Q: What is the target, and how does the starting design sit on it?

A: The target is a YDG domain-containing protein from Pseudomonadota, possibly just one domain of it.

Target: MSGYTLSGADAGNYVVTQPTGLSATINKANLTVSDIAALDKTYDATTAASLTGNAAVAALGSDNVSVAGTGVGSFASKDAGAGKAVTVTGYTLSGADAGNYVVLQPTGLSATINKVNLAVSGIAALDKTYDATT

Starting 63-residue minibinder: SYTYTVTSEVDGEVTTATAEVEEDEDGTYSVTVSNSKGMKSQSNIKREESAKEIAEAFAEQLA

Predicted structure:
Amino acid sequence: MSGYTLSGADAGNYVVTQPTGLSATINKANLTVSDIAALDKTYDATTAASLTGNAAVAALGSDNVSVAGTGVGSFASKDAGAGKAVTVTGYTLSGADAGNYVVLQPTGLSATINKVNLAVSGIAALDKTYDATT
Amino acid sequence: SYTYTVTSEVDGEVTTATAEVEEDEDGTYSVTVSNSKGMKSQSNIKREESAKEIAEAFAEQLA
């Protein structure tokens, strides 16, 4: 904050009193992590979701901020299905200017959990003769 | 948008997929990768090189 000064022929007869007790809050800016996608898997009884891509953020101006940490992807349930939402956690920010930002995890990711084929053995099938009954 | 072929090899078997990369109106990219086995897509990618990297991973899943 810069102070105020007086000018003019009579400035020497006055004193400039600077305001005191002024304050302001600078709120942090949000940075959303991008450039990440979720991978499909075959049902494995877990909610873990693998991620691919190179996590990125776009800081304001030439601020020194980059993505840090390890992203962790999770499905809401282990059940097989297409288009299942994947939640990401674990990304953080680093760099000299990172304290001015709040990291937001990537959203809108989805992936498929495929059913697994189970082999069944030891079961003897009984032969059945076709009959044309309805 | 533009398309190109991605080749993957799994256990000596070569498969291909078609990748389509499109720049959306907001300046982000979308990628769609498909073949006879299936299709995967991702949007809201800020860097074109990231779209291509994601396409490679998707193609491996369709191999």

Every structure and binding change here is a computational prediction, not an observation. The binder lays its fourth strand, a loop and its helix against a site made mostly of loops, touching target residues from Ser34 to Asp40 and Thr52 to Asn54. Each candidate is compared with the parent sequence, the best design so far, and all mutations are in the binder.

Q: On the helix, Ser50 hydrogen-bonds to target Asp35, and Glu53 to target Asn54. Is Ser50Arg+Glu53Asn positive, negative or null for affinity?

A: Strongly negative, by prediction. No reliable pose emerges. Arginine could complement aspartate's charge, but may be too bulky here.

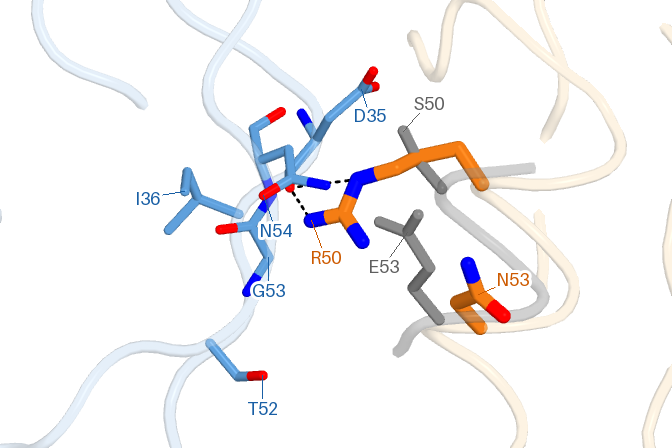
Ser50Arg+Glu53Asn near target Asp35 and Asn54, with old side chains gray, new ones orange and target residues blue. Dashes in these pictures mark polar contacts in a single prediction; the text goes by what most predictions agree on, which may be fewer bonds.

Q: Ile45 in the loop rests on target Asp35, and Ala57 in the helix on target Thr52. Would Ile45Val+Ala57Ile hurt the binder's grip?

A: Yes, predicted binding weakens greatly. Both contacts persist, but binder Phe58 loses target Leu39. Extra bulk at 57 may displace the helix.

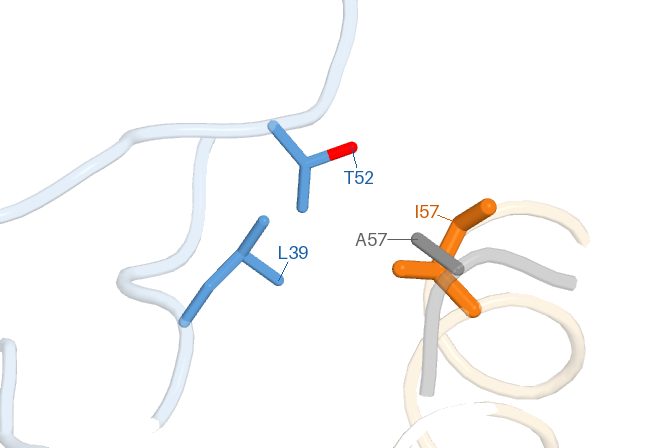
Ala57Ile with target Leu39 and Thr52.

Q: Beside Ala57, Phe58 packs against target Ala37 and Leu39. How does Ala57Lys+Phe58Val compare with the parent sequence?

A: It is expected to underperform badly. Lys57 still meets Thr52, but Val58 only grazes Leu39. Valine probably cannot cover the ring's hydrophobic patch.

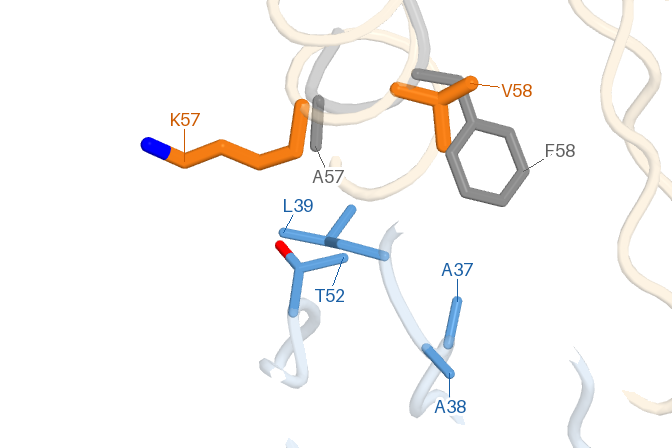
Ala57Lys+Phe58Val with target Ala37, Leu39 and Thr52.

Q: Lys46 in the loop touches target Ser34 and bonds to target Asp35 through its backbone, while Glu53 bonds to target Asn54. True or false: Lys46Asn+Glu53Leu favors binding.

A: True, in the prediction. Asn46 keeps the backbone bond and hydrogen-bonds to Ser34. Leu53 lies against target Gly53, and binder Ile54 gains target Thr52 and Gly53. Either the new bond or closer nonpolar packing could be responsible. This becomes the parent sequence.

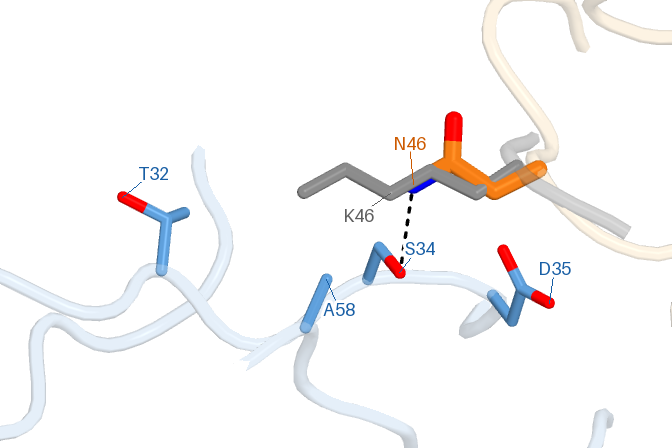
Lys46Asn with target Ser34 and Asp35.

Q: Ser50 bonds to target Asp35, and Gln61 on the helix touches target Leu39 and bonds to target Asp40's backbone. Is binding diminished in Ser50Asp+Gln61Leu?

A: Yes, predicted binding falls sharply, with no dependable pose. Asp50 would probably repel Asp35, and leucine's side chain cannot hydrogen-bond.

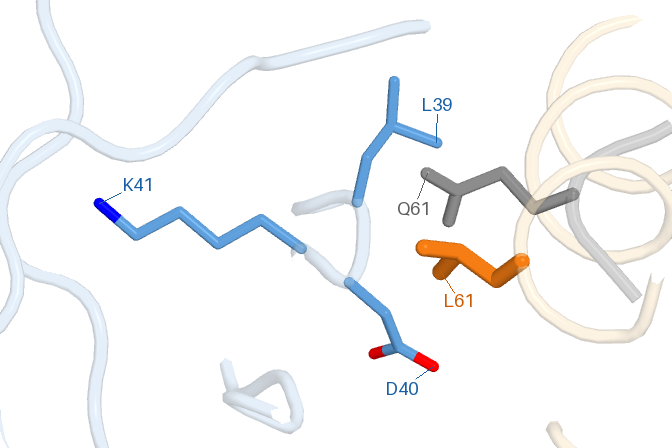
Gln61Leu overlaid on the parent's pose, with target Leu39 and Asp40.

Q: Does Ile45Asp+Gln61Ile, changing those contacts with target Asp35, Leu39 and Asp40, tend to improve or spoil binding?

A: It is predicted to spoil it badly, leaving the placement uncertain. Again, an acid would approach Asp35 while position 61 loses its amide.

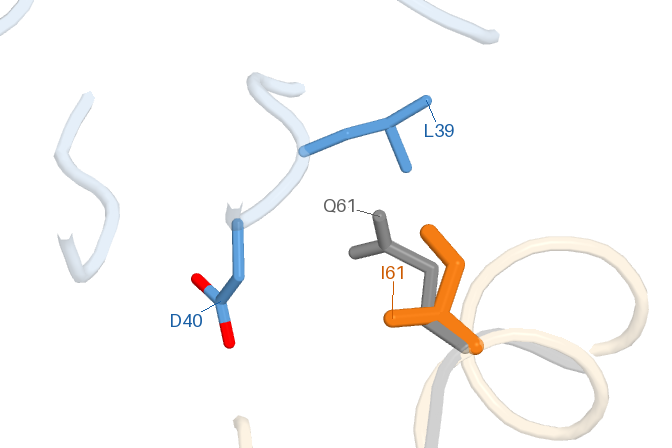
Gln61Ile overlaid on the parent's pose, with target Leu39 and Asp40.

Q: Asn46 bonds to target Ser34 and Asp35, and Gln61 to target Asp40. How would you rate Asn46Tyr+Gln61Asn for affinity?

A: Positive, by prediction. Tyr46 keeps the backbone bond, spreads over target Ser34, Asp35, Ala56, Val57 and Ala58, and hydrogen-bonds to target Thr32's backbone. Binder Asn44 gains a backbone bond to Ser34, and Asn61 preserves glutamine's contacts. The ring's broad coverage is a plausible cause, though neither mutation is tested alone. Both enter the parent sequence.

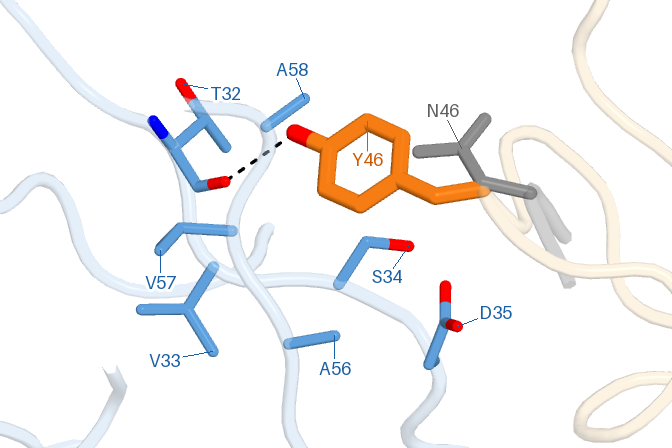
Asn46Tyr with target Thr32, Ser34 and Ala56 to Ala58.

Q: Would Ile45Lys+Tyr46Lys, replacing that ring and its neighbor on target Asp35, hurt the grip?

A: Yes, severely in the model, which finds no convincing pose. The starting design accommodates Lys46, so losing the ring probably isn't the whole explanation.

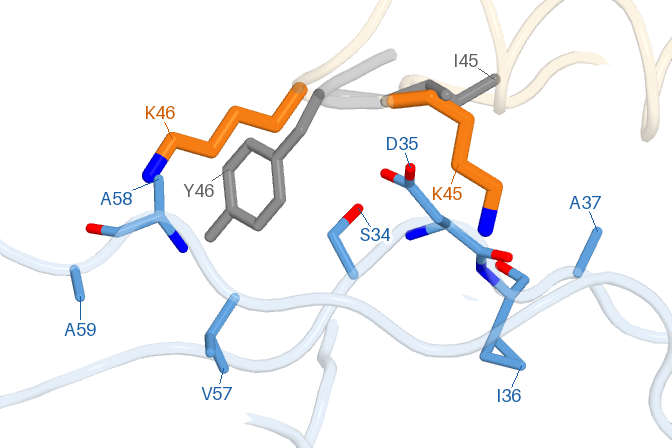
Ile45Lys+Tyr46Lys overlaid on the parent's pose, with target Ser34, Asp35 and Ala58.

Q: Gln42 on the strand touches target Ala37, and Ile54 now packs against target Asp35, Ile36 and Ala37. How does Gln42Arg+Ile54Tyr measure up?

A: It is expected to fall far short of the parent sequence, without a trustworthy pose. Two larger side chains may crowd Ala37.

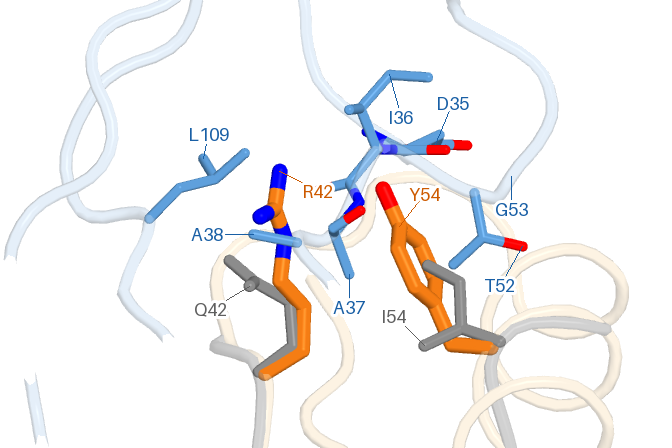
Gln42Arg+Ile54Tyr overlaid on the parent's pose, with target Asp35 to Ala37.

Q: Ser50 still meets target Asp35, and Ala57 target Thr52. True or false: Ser50Asp+Ala57Lys favors binding.

A: False; it strongly disfavors predicted binding, and the pose is unresolved. Both mutations appear in earlier setbacks, consistent with charge repulsion at 50 and crowding at 57.

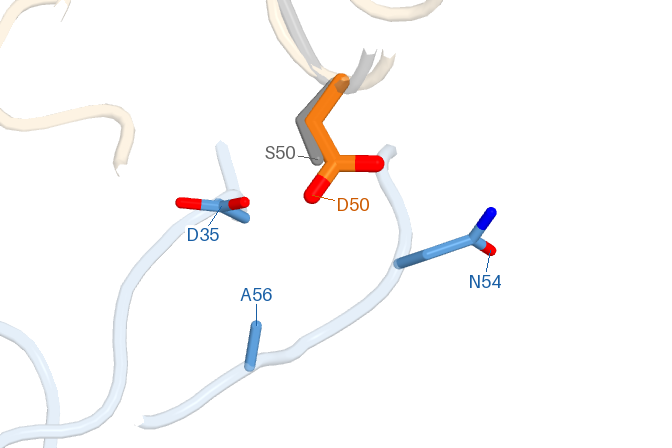
Ser50Asp overlaid on the parent's pose, with target Asp35 and Asn54.

Q: Lys40 on the strand forms a salt bridge with target Asp40 and bonds to target Ala38's backbone, while Tyr46 reaches target Thr32. Does Lys40Phe+Tyr46Trp diminish binding?

A: Yes, greatly, as modelled. Phe40 merely rests on Asp40, and Trp46 keeps most of the packing but loses the Thr32 bond. Aromatic surface apparently cannot replace these polar links.

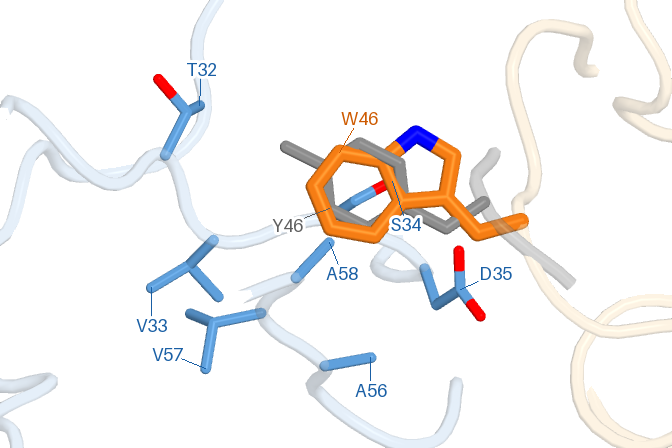
Tyr46Trp with target Thr32, Ser34 and Ala56 to Ala58.

Q: Ile45 and Ile54 both touch target Asp35. Does Ile45Glu+Ile54Pro improve or spoil binding?

A: The prediction is a heavy loss, with no credible pose. Glutamate may repel Asp35, and proline, lacking a backbone NH, probably disrupts the helix.

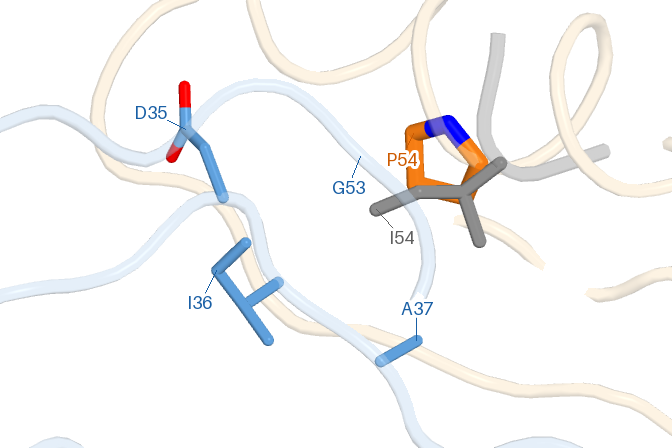
Ile54Pro overlaid on the parent's pose, with target Asp35 to Ala37.

Q: Arg47 in the loop holds target Asp35 by a salt bridge and a backbone bond, and also bonds to target Asn54's backbone. Ala57 touches target Thr52. Is Arg47Leu+Ala57Leu positive, negative or null?

A: Strongly negative for predicted affinity. Leu57 still meets Thr52, but Leu47 keeps only the backbone bond to Asp35. Losing the charge pairing probably contributes.

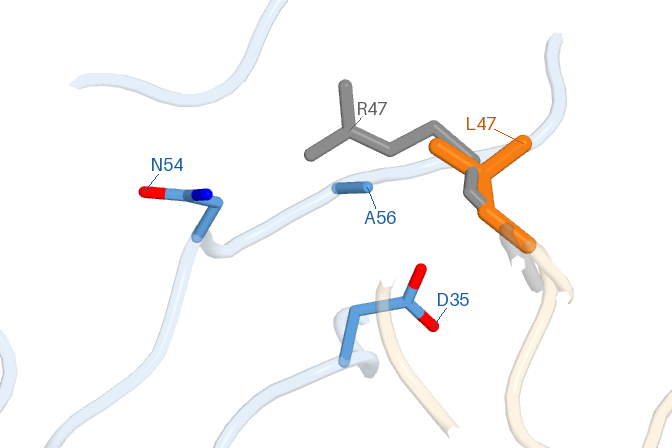
Arg47Leu with target Asp35 and Asn54.

Q: Tyr46 and Arg47 both bond to target Asp35. Would Tyr46Asp+Arg47Asn hurt the grip?

A: Yes, modelled binding is much weaker. Asp46 bonds to target Ser34 but brings negative charge close to Asp35, which Asn47 scarcely reaches. Binder Asn44 and Ile45 lose their contacts too, suggesting a loosened loop.

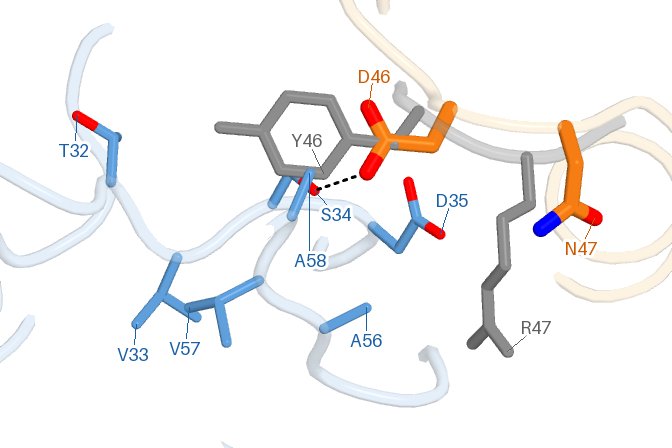
Tyr46Asp+Arg47Asn with target Ser34 and Asp35.

Q: With the same ring and salt bridge in play, how does Tyr46Gln+Arg47Phe compare with the parent sequence?

A: It is expected to underperform, though less drastically. Both backbone bonds to Asp35 survive, Gln46 touches target Ala58, and Phe47 target Ala56. That may partly offset the lost ring and salt bridge.

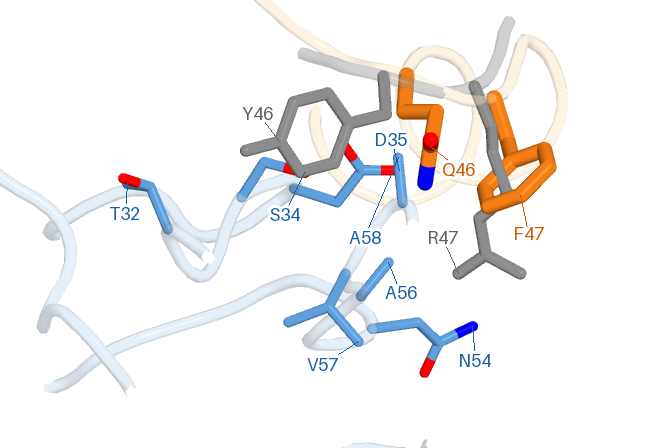
Tyr46Gln+Arg47Phe with target Asp35, Ala56 and Ala58.

Q: Tyr46 covers target Ala56 to Ala58, and Phe58 covers target Ala37 and Leu39. True or false: Tyr46Ser+Phe58Gln favors binding.

A: False; predicted binding is far poorer, and no pose is well supported. Removing both rings probably sacrifices packing at both ends of the site.

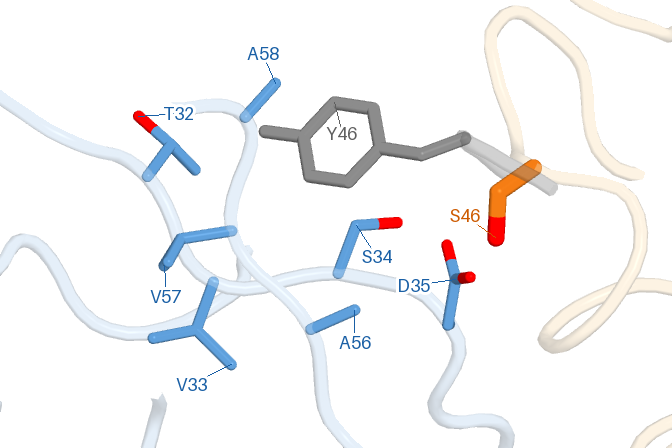
Tyr46Ser overlaid on the parent's pose, with target Ser34 and Ala56 to Ala58.

Q: Lys40 pairs with target Asp40, and Phe58 reaches target Leu39. Is binding diminished in Lys40Arg+Phe58Tyr?

A: Yes, steeply, by prediction. Arg40 keeps the salt bridge but bonds to the backbone of target Ser110 instead of Ala38. Tyr58 keeps target Ala37 and loses Leu39, perhaps because its hydroxyl suits that nonpolar spot poorly. These shifts don't fully explain so large a drop.

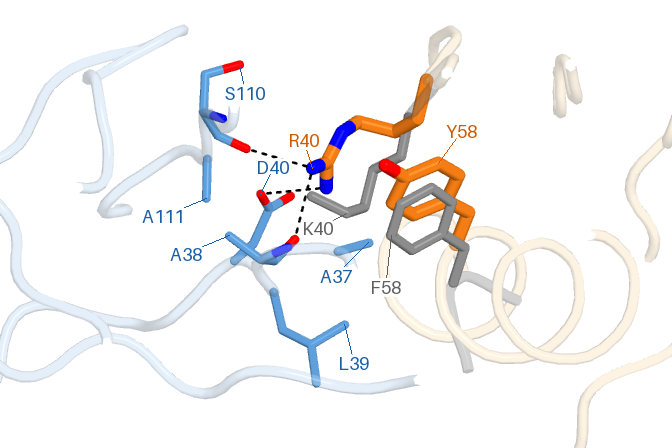
Lys40Arg+Phe58Tyr with target Ala37 to Asp40 and Ser110.

Q: Ser50 bonds to target Asp35, while Leu53 now only brushes target Asn54. Does Ser50Thr+Leu53Arg improve or spoil binding?

A: It is predicted to spoil it, though not drastically. Arg53 bonds to Asn54, but Thr50 packs against target Asp35, Gly53 and Asn54 without serine's hydrogen bond. Binder Asn44 and Tyr46 lose their bonds to target Ser34 and Thr32, so threonine's extra methyl may nudge the loop.

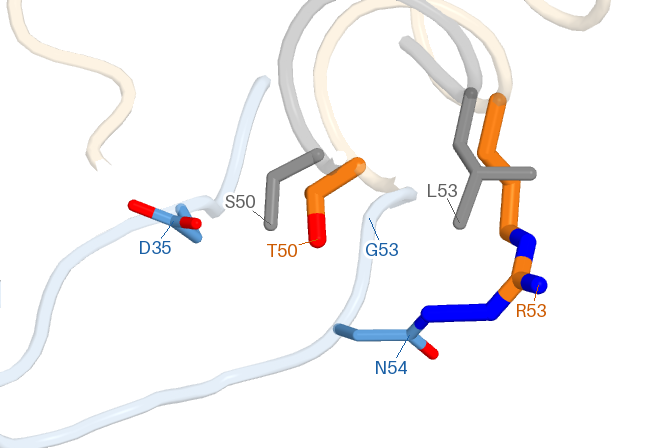
Ser50Thr+Leu53Arg with target Asp35, Gly53 and Asn54.

Q: Which design comes out best overall?

A: The one carrying Lys46Tyr+Glu53Leu+Gln61Asn relative to the start. It has better predicted binding and a confidently modelled interface.

Final sequence: SYTYTVTSEVDGEVTTATAEVEEDEDGTYSVTVSNSKGMKSQSNIYREESAKLIAEAFAENLA

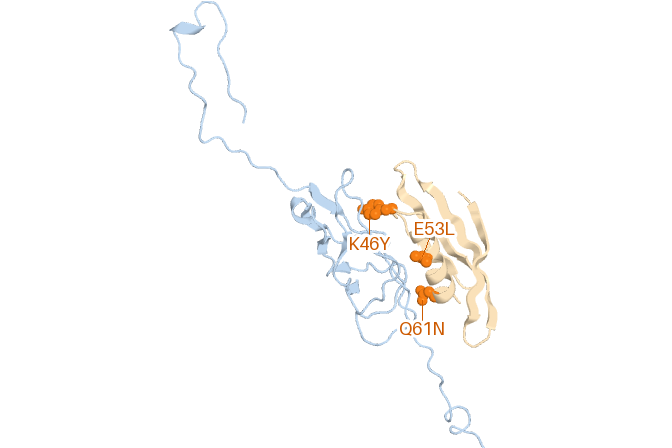
The final complex, with the target pale blue, the binder pale orange and side chains that differ from the start as orange spheres.

Q: What does this target want from a binder?

A: Mutations come in pairs, so each preference is an inference. The predictions favor surrounding target Asp35 with backbone bonds from binder positions 46 and 47, a positive Arg47, a small hydroxyl at Ser50, and nonpolar Ile45 and Ile54. Tyr46 offers both a broad ring and a bond to target Thr32.

Along the helix, they favor Leu53, a small Ala57 against target Thr52, Phe58 over target Ala37 and Leu39, and an amide at 61. That amide and Lys40 hold target Asp40.

They disfavor acids near Asp35, added bulk at 50, 54 or 57, proline in the helix, and giving up either salt bridge or either ring.